# An antibody Fv against a Herbaspirillum DUF86 protein

Target, a DUF86 domain-containing protein from Herbaspirillum (possibly a single domain): MLNSHAQDIASRYMLIVTRLAEMAGANLIVGDLVRAATRNCLVAMHAAGAECAEIRRWVGGLIGEHISSSAIPNARAMDTWVNARNHMEFLLFIEEHDELAGRAGFNAQRAKTFH

Starting antibody Fv: VH: QVQLVQSGAEVKKPGSSVKVSCKASGGDFEEYFIGWVRQAPGQGLEWVGSVFPYYGTPNYARKFQGRVTITADKSSNIAYMELTSLRFEDTAVYYCARAPPLFDHSKRTPYPSRIDVWGQGTTVTVSS VL: QSALTQPPSASGSPGQSVTISCTGTYNNEEYMDYASWYQQHAGKVPKLMIFEAKLRASGVPDRFSGSKSGNTASLTVSGLQAEDEADYYCSSVDDEEKHLVFGGGTKLTVL

The predicted pose of the binder on its target:
Amino acid sequence: MLNSHAQDIASRYMLIVTRLAEMAGANLIVGDLVRAATRNCLVAMHAAGAECAEIRRWVGGLIGEHISSSAIPNARAMDTWVNARNHMEFLLFIEEHDELAGRAGFNAQRAKTFH
Amino acid sequence: QVQLVQSGAEVKKPGSSVKVSCKASGGDFEEYFIGWVRQAPGQGLEWVGSVFPYYGTPNYARKFQGRVTITADKSSNIAYMELTSLRFEDTAVYYCARAPPLFDHSKRTPYPSRIDVWGQGTTVTVSS
Amino acid sequence: QSALTQPPSASGSPGQSVTISCTGTYNNEEYMDYASWYQQHAGKVPKLMIFEAKLRASGVPDRFSGSKSGNTASLTVSGLQAEDEADYYCSSVDDEEKHLVFGGGTKLTVL
């Protein structure tokens, strides 16, 4: 299924977003950090051989499980997780579809933006 | 954090047009649908249409096709809904709405999944 | 025009549980997995309560829960409080039209 290297990258991402959600709960602005962490995760997992569908299923599943387990969530922390998933799904979608349209994918942005 | 702020109330005559603006504060404007929902007095919620700012493509509910134009300006984070040939039954509160896209991997076009942020509403009154 | 059917009203006493149903067409069963619920107090803007049939939106207390069975989504309000008195709308994607549609709404009265 998903290889162990890609799984480790996803696990590190989940820890990063957990920390960002804690910062958001403490009234820090984290939106750009969430977007950057999400893009870096997708770029690294793709470089590790994961396909977009595998990333969506694995990372989306981890985030969905986390969101569902909250009893009374801190609103800013919840928004952080929901926004992380939204951005992930957007990036995966444009990678899948803009590549076919000849537009730059997140691989091209990876070398320039997230080294 | 995200807020949608709409233009003010309008009083219009039958046969005229109205254009309502919706300014989004906060990031990620191009990644979310901006939709429009109306509610006539004492009535329920009704979908009008939407635009996905990343692609600029609109989708209109069949009832409004031919009378509505929905656009988005990514540089200003403002979306617009223009409704033409106004009738008395167009009297309603018009809400703009931010809607995360649903990306079904078996389909190539996203569509709005839910409304996570609502504007304050713009009352449009059509009277002679 | 609405393919989603809700009861026009529901009621309960403080502390009780109330369930509001939202039934789609038979052919839209899988799209009910994306059902959402909105609360609207009189004269106020609607607020997202539940999305993807059962996920609570941020800031929504856990006494609000959602579920889905076949082409029917349900909103359950447990531990009913006076402030829960409002109109409740379900929504889902219409696959044919590729946009959201709303149910007719349910007026919840707290007795």

The site was mostly helical. The heavy-chain loops met a hydrophobic patch of target Phe90, Phe93 and Ile94, along with Arg35, Arg56 and Asp98. Light-chain CDR-L2 lay against target Ala75, Met78, Asp79 and Arg85. Residues are numbered sequentially along each chain, not by an antibody scheme.

All structures and outcomes here were computed rather than measured, and may not reflect real binding.

## The heavy-chain loops and the polar rim

Trial 1 examined heavy-chain Asp28Tyr, and the result was a predicted gain over the starting design. In CDR-H1, the aspartate had formed a salt bridge with target Arg35. Tyrosine kept the packing against that arginine and hydrogen-bonded to target Asp32. The pose also shifted, bringing light-chain Phe51 onto target Val82 and light-chain Leu55 onto Met78, so the benefit may not have been local. This became the running best.

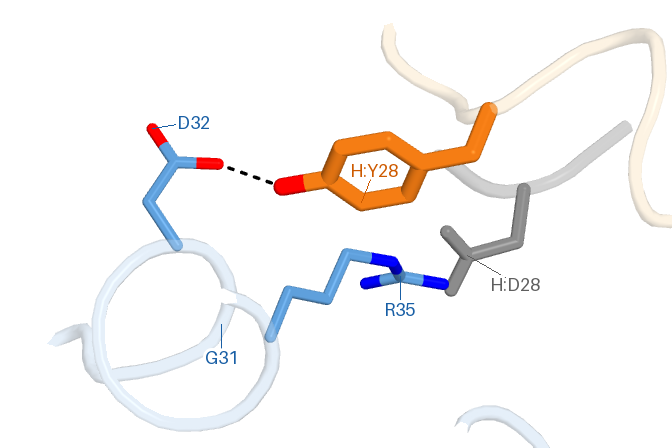
Heavy-chain Asp28Tyr, with the old side chain in gray, the new in orange and target Gly31, Asp32 and Arg35 in blue. These views use one predicted model apiece and draw its polar contacts as dashes; only those that persist from model to model count as bonds in the text.

In trial 2, heavy-chain Pro100Asn was a neutral change for modelled binding. The CDR-H3 proline had only grazed target Asn86, whereas asparagine hydrogen-bonded to it. Such bonds often gain little because they replace bonds to water. The running best stood.

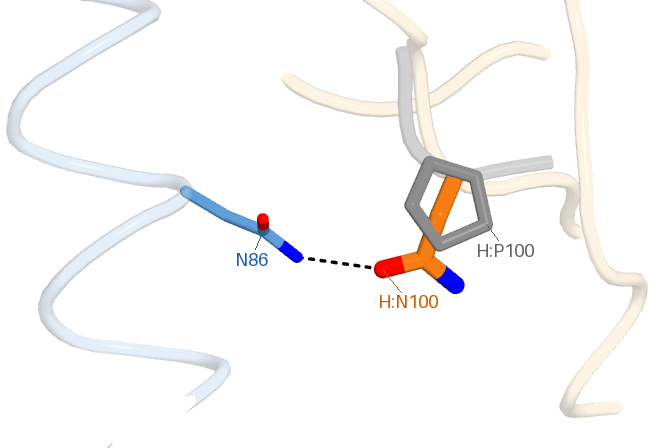
Heavy-chain Pro100Asn beside target Asn86.

Trial 3, heavy-chain Tyr28His + light-chain Phe51Ala, was predicted to reduce affinity and was dropped. Histidine still hydrogen-bonded to target Asp32 and added a bond to Arg35, but alanine at framework position 51 could not reach target Val82. That lost hydrophobic contact was a plausible cause, though the substitutions were not separated.

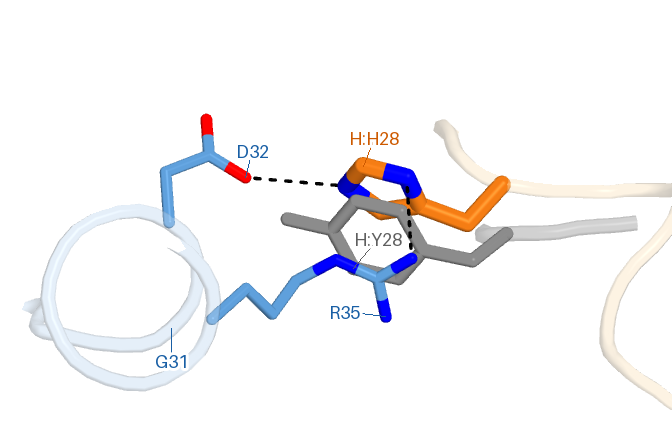
Heavy-chain Tyr28His with target Gly31, Asp32 and Arg35.

In trial 4, heavy-chain Tyr55Gln was expected to be neutral for binding and was not kept. The CDR-H2 tyrosine had rested on target Phe93 and His97 and hydrogen-bonded to Asp98. Glutamine retained only the Phe93 contact, which heavy-chain Tyr54 now shared, suggesting that the outer contacts were dispensable.

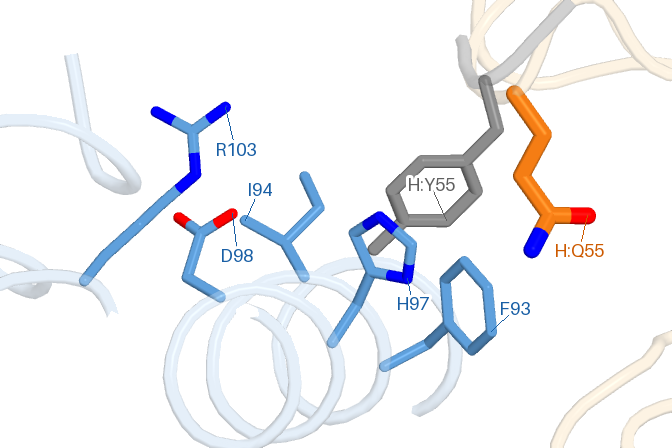
Heavy-chain Tyr55Gln with target Phe93, Ile94, His97, Asp98 and Arg103.

Trial 5 examined heavy-chain Tyr28Asp + His105Ser + Pro110Ala, and the prediction was parity with the running best, which stayed. Aspartate regained its salt bridge with target Arg35 as heavy-chain Glu31 lost its own. In CDR-H3, alanine gave up proline's contact with target Phe93. Serine hydrogen-bonded to target Arg56, which histidine had scarcely reached, and to Glu96. Gains and losses may have cancelled.

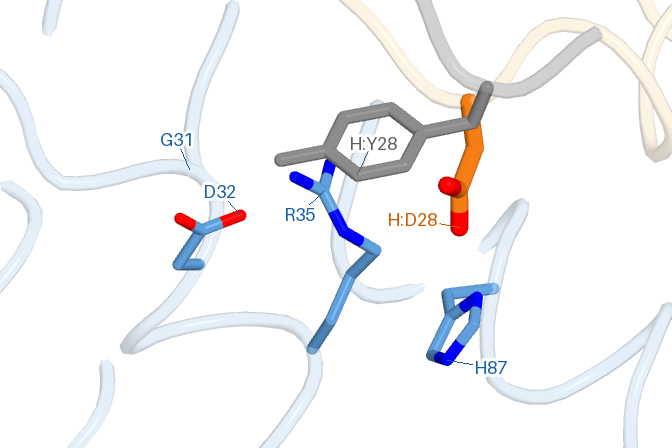
Heavy-chain Tyr28Asp with target Gly31, Asp32, Arg35 and His87.

In trial 6, heavy-chain Tyr28Phe + Glu31Gln + Arg114Gln was a large setback for predicted binding and was discarded. Phenylalanine lacked the hydroxyl that had bonded to target Asp32. Gln31 preserved the contacts with target His87 and Phe90 but, being uncharged, lost the Arg35 salt bridge. Gln114 gave up a marginal contact with target Val82. Removing the hydroxyl and the charge together may have loosened CDR-H1, although no single substitution could be blamed.

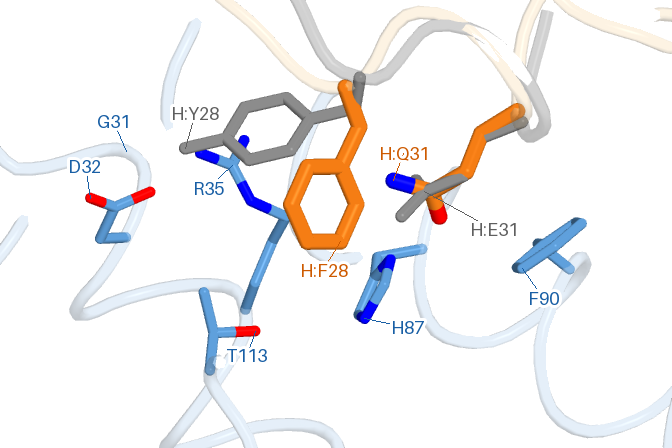
Heavy-chain Glu31Gln and Tyr28Phe with target Gly31, Asp32, Arg35, His87, Phe90 and Thr113.

## CDR-H3 and the light-chain flank

Trial 7, heavy-chain Phe103Ile + light-chain Glu52Gln, lowered the computed affinity and was set aside. The phenylalanine had lain across target Glu89, Phe90 and Phe93. In a shifted pose, the branched isoleucine touched Phe93, Glu96 and His97 instead. Glutamine reduced the salt bridge with target Arg85 to a hydrogen bond, and light-chain packing on Val82 and Met78 disappeared. Either substitution could have unsettled the fit.

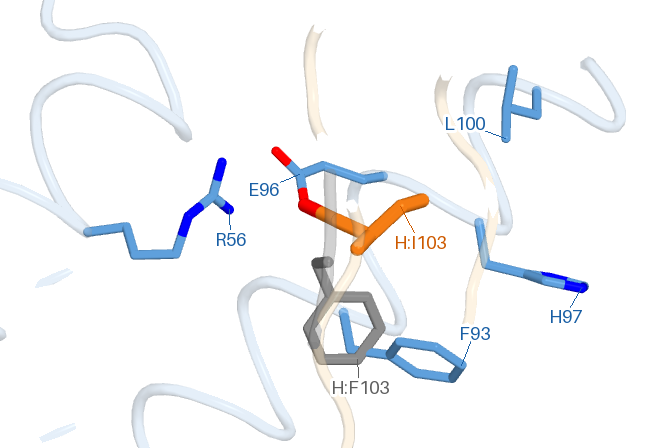
Heavy-chain Phe103Ile with target Arg56, Phe93, Glu96, His97 and Leu100, the old binder laid onto the new pose.

In trial 8, heavy-chain His105Phe + light-chain Ala57Pro + light-chain Asp95Glu was predicted to be beneficial, and all three were carried forward. Where histidine had hardly met target Arg56, phenylalanine nestled against Arg56, Glu89, Leu92 and Phe93. A nonpolar ring suits both hydrophobic neighbours and the aliphatic stems of charged ones. Pro57 only brushed target Ala75 and Asp79, and Glu95 made no steady contact. Phe105 was thus the likeliest contributor, though it was never tested alone.

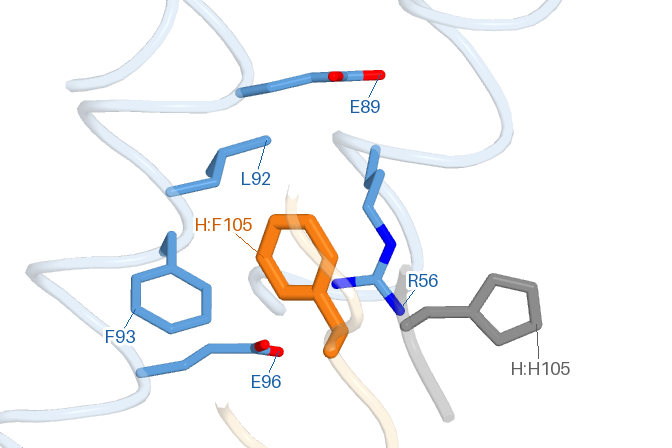
Heavy-chain His105Phe with target Arg56, Glu89, Leu92, Phe93 and Glu96, the old binder laid onto the new pose.

Trial 9 examined heavy-chain Tyr32Arg + light-chain Phe51Met, and the result was a modelled loss relative to the running best, which was retained. Tyrosine had hydrogen-bonded to target Arg35, whereas arginine put a like charge beside it. Methionine still touched target Val82, though with a more flexible side chain. Repulsion, poorer packing or both could account for the loss.

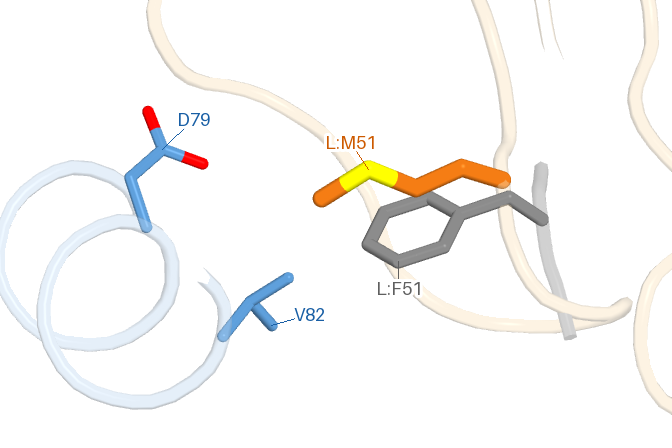
Light-chain Phe51Met with target Asp79 and Val82.

## Loop scaffolding and the edges of the site

In trial 10, heavy-chain Pro53Ile + Pro101Ala was an improvement for predicted binding and became the running best. Neither position, in CDR-H2 and CDR-H3 respectively, touched the target steadily before or after. Heavy-chain Tyr28 gained a contact with target Gly31, but the contacts hardly explained the result. Removing the rigid prolines may have let the loops settle differently.

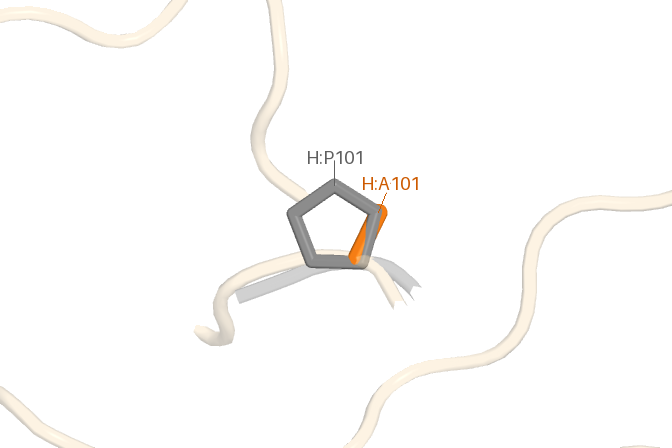
Heavy-chain Pro101Ala, with no target residue close enough to be drawn.

Trial 11, heavy-chain Gly26Asp + heavy-chain Tyr28Asp + light-chain Ser58Asp, was affinity-neutral in the prediction and was not adopted. Position 26 stayed clear of the target, Asp28 lost all of tyrosine's contacts, and heavy-chain Glu31 lost its salt bridge. Light-chain Asp58 traded serine's hydrogen bonds to target Asp79 for a salt bridge with Arg76, which perhaps compensated.

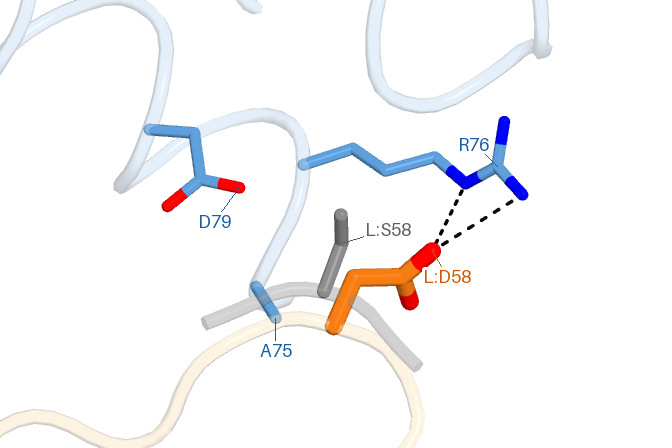
Light-chain Ser58Asp with target Ala75, Arg76 and Asp79.

In trial 12, heavy-chain Pro110Ala + light-chain Asn28Asp was predicted to be neutral, leaving the running best in place. Alanine again surrendered the contact with target Phe93, while the CDR-L1 position made no steady contact in either form. Other binder rings already covered Phe93, so the proline was probably redundant.

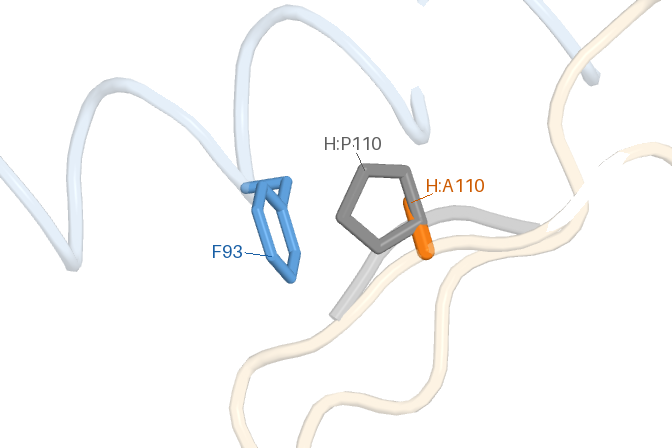
Heavy-chain Pro110Ala beside target Phe93.

## The aromatic contacts

Trial 13 examined heavy-chain Tyr28Thr + heavy-chain Phe103Glu + light-chain Ser58Tyr, and the result was a large predicted loss, so none was kept. Threonine touched only target Arg35, and Tyr58 hydrogen-bonded to target Arg76 instead of Asp79. Glu103 replaced a well-packed ring with a negative charge near target Glu89. The pose shifted, and heavy-chain Phe105 left Arg56 and Glu89. The charge at 103 was the leading suspect, but it was not isolated.

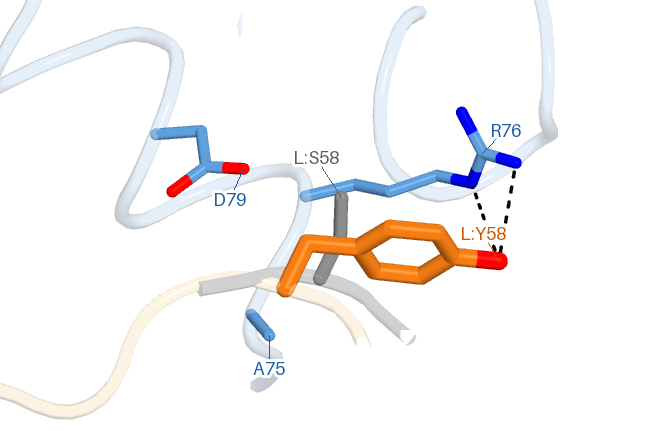
Light-chain Ser58Tyr with target Ala75, Arg76 and Asp79.

In trial 14, heavy-chain Tyr28Arg was a neutral change for expected binding and was not retained. Arginine still lay against target Arg35, despite the like charge, but the hydrogen bonds to Asp32 and heavy-chain Glu31's salt bridge were lost. The contacts did not explain this tolerance. It suggested that neither interaction was essential in this design.

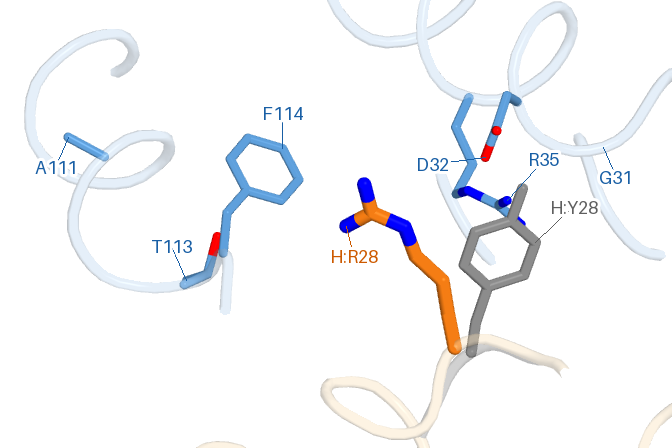
Heavy-chain Tyr28Arg with target Gly31, Asp32, Arg35, Ala111, Thr113 and Phe114.

Trial 15, heavy-chain Tyr54Phe, left predicted affinity about the same, and tyrosine stayed. The CDR-H2 ring still covered target Phe90 and Ile94, and only the hydrogen bond to Asp98 vanished. The hydroxyl evidently added little.

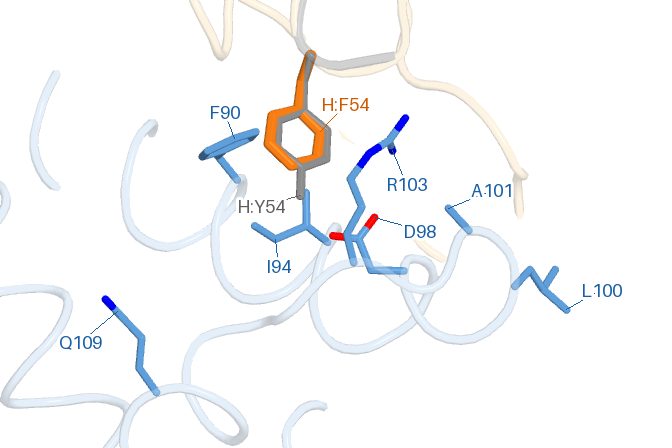
Heavy-chain Tyr54Phe with target Phe90, Ile94, Asp98, Leu100, Ala101, Arg103 and Gln109.

In trial 16, heavy-chain Tyr54Leu + Phe103Lys + Phe105Leu was predicted to be strongly detrimental and was discarded. These rings had together covered much of the target surface from Glu89 to Ile94. The variant could not be placed reliably on the target, so its contacts were unknown. Stripping the rings and adding a charge probably dismantled the hydrophobic core of the interface.

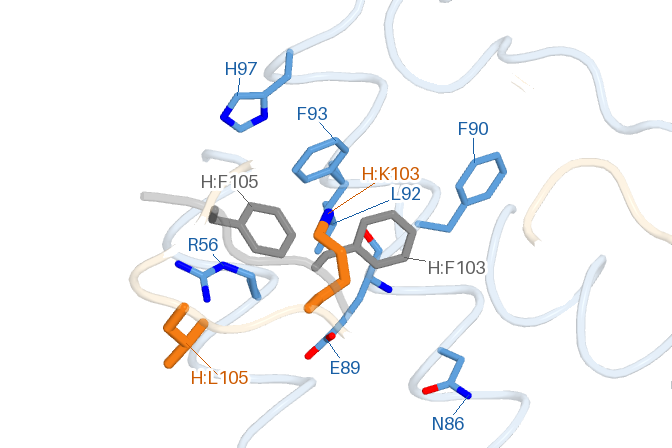
Heavy-chain Phe105Leu and Phe103Lys, laid onto the earlier design's pose, with target Arg56, Asn86, Glu89, Phe90, Leu92, Phe93 and His97.

## The whole interface

The overall best was the design from trial 10, with a confidently modelled interface and far better predicted binding than the start. It carried heavy-chain Asp28Tyr + Pro53Ile + Pro101Ala + His105Phe and light-chain Ala57Pro + Asp95Glu.

Final sequence: VH: QVQLVQSGAEVKKPGSSVKVSCKASGGYFEEYFIGWVRQAPGQGLEWVGSVFIYYGTPNYARKFQGRVTITADKSSNIAYMELTSLRFEDTAVYYCARAPALFDFSKRTPYPSRIDVWGQGTTVTVSS VL: QSALTQPPSASGSPGQSVTISCTGTYNNEEYMDYASWYQQHAGKVPKLMIFEAKLRPSGVPDRFSGSKSGNTASLTVSGLQAEDEADYYCSSVDEEEKHLVFGGGTKLTVL

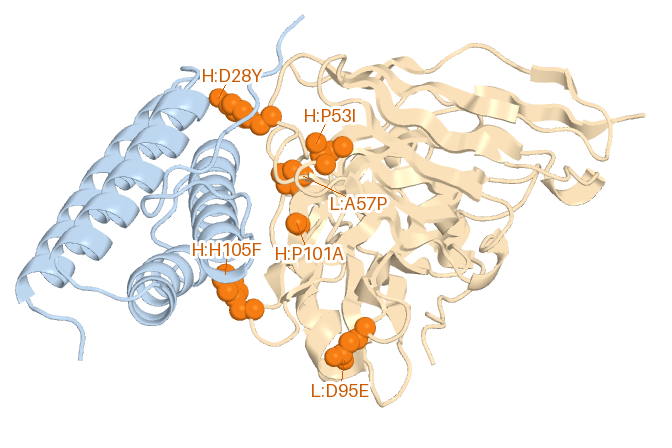
The final complex, with the target in pale blue, the binder in pale orange and side chains that differ from the start as orange spheres.

The predictions favored aromatic rings at heavy-chain 54, 103 and 105, covering target Phe90, Leu92, Phe93 and Ile94. Tyrosine or phenylalanine served at 54, while heavy-chain 55 and 110 tolerated smaller side chains. Heavy-chain 28 preferred tyrosine to the original aspartate, but was permissive in later designs.

Around that core, the favored design placed glutamates at heavy-chain 31 and light-chain 52, opposite target Arg35 and Arg85, and phenylalanine at light-chain 51, against target Val82. It also did better without the prolines at heavy-chain 53 and 101.

The predictions argued against charge at heavy-chain 103, arginine at heavy-chain 32, neutralizing those glutamates, replacing light-chain Phe51, and removing the core rings together. Each of those warnings came from combined substitutions, so none was established alone.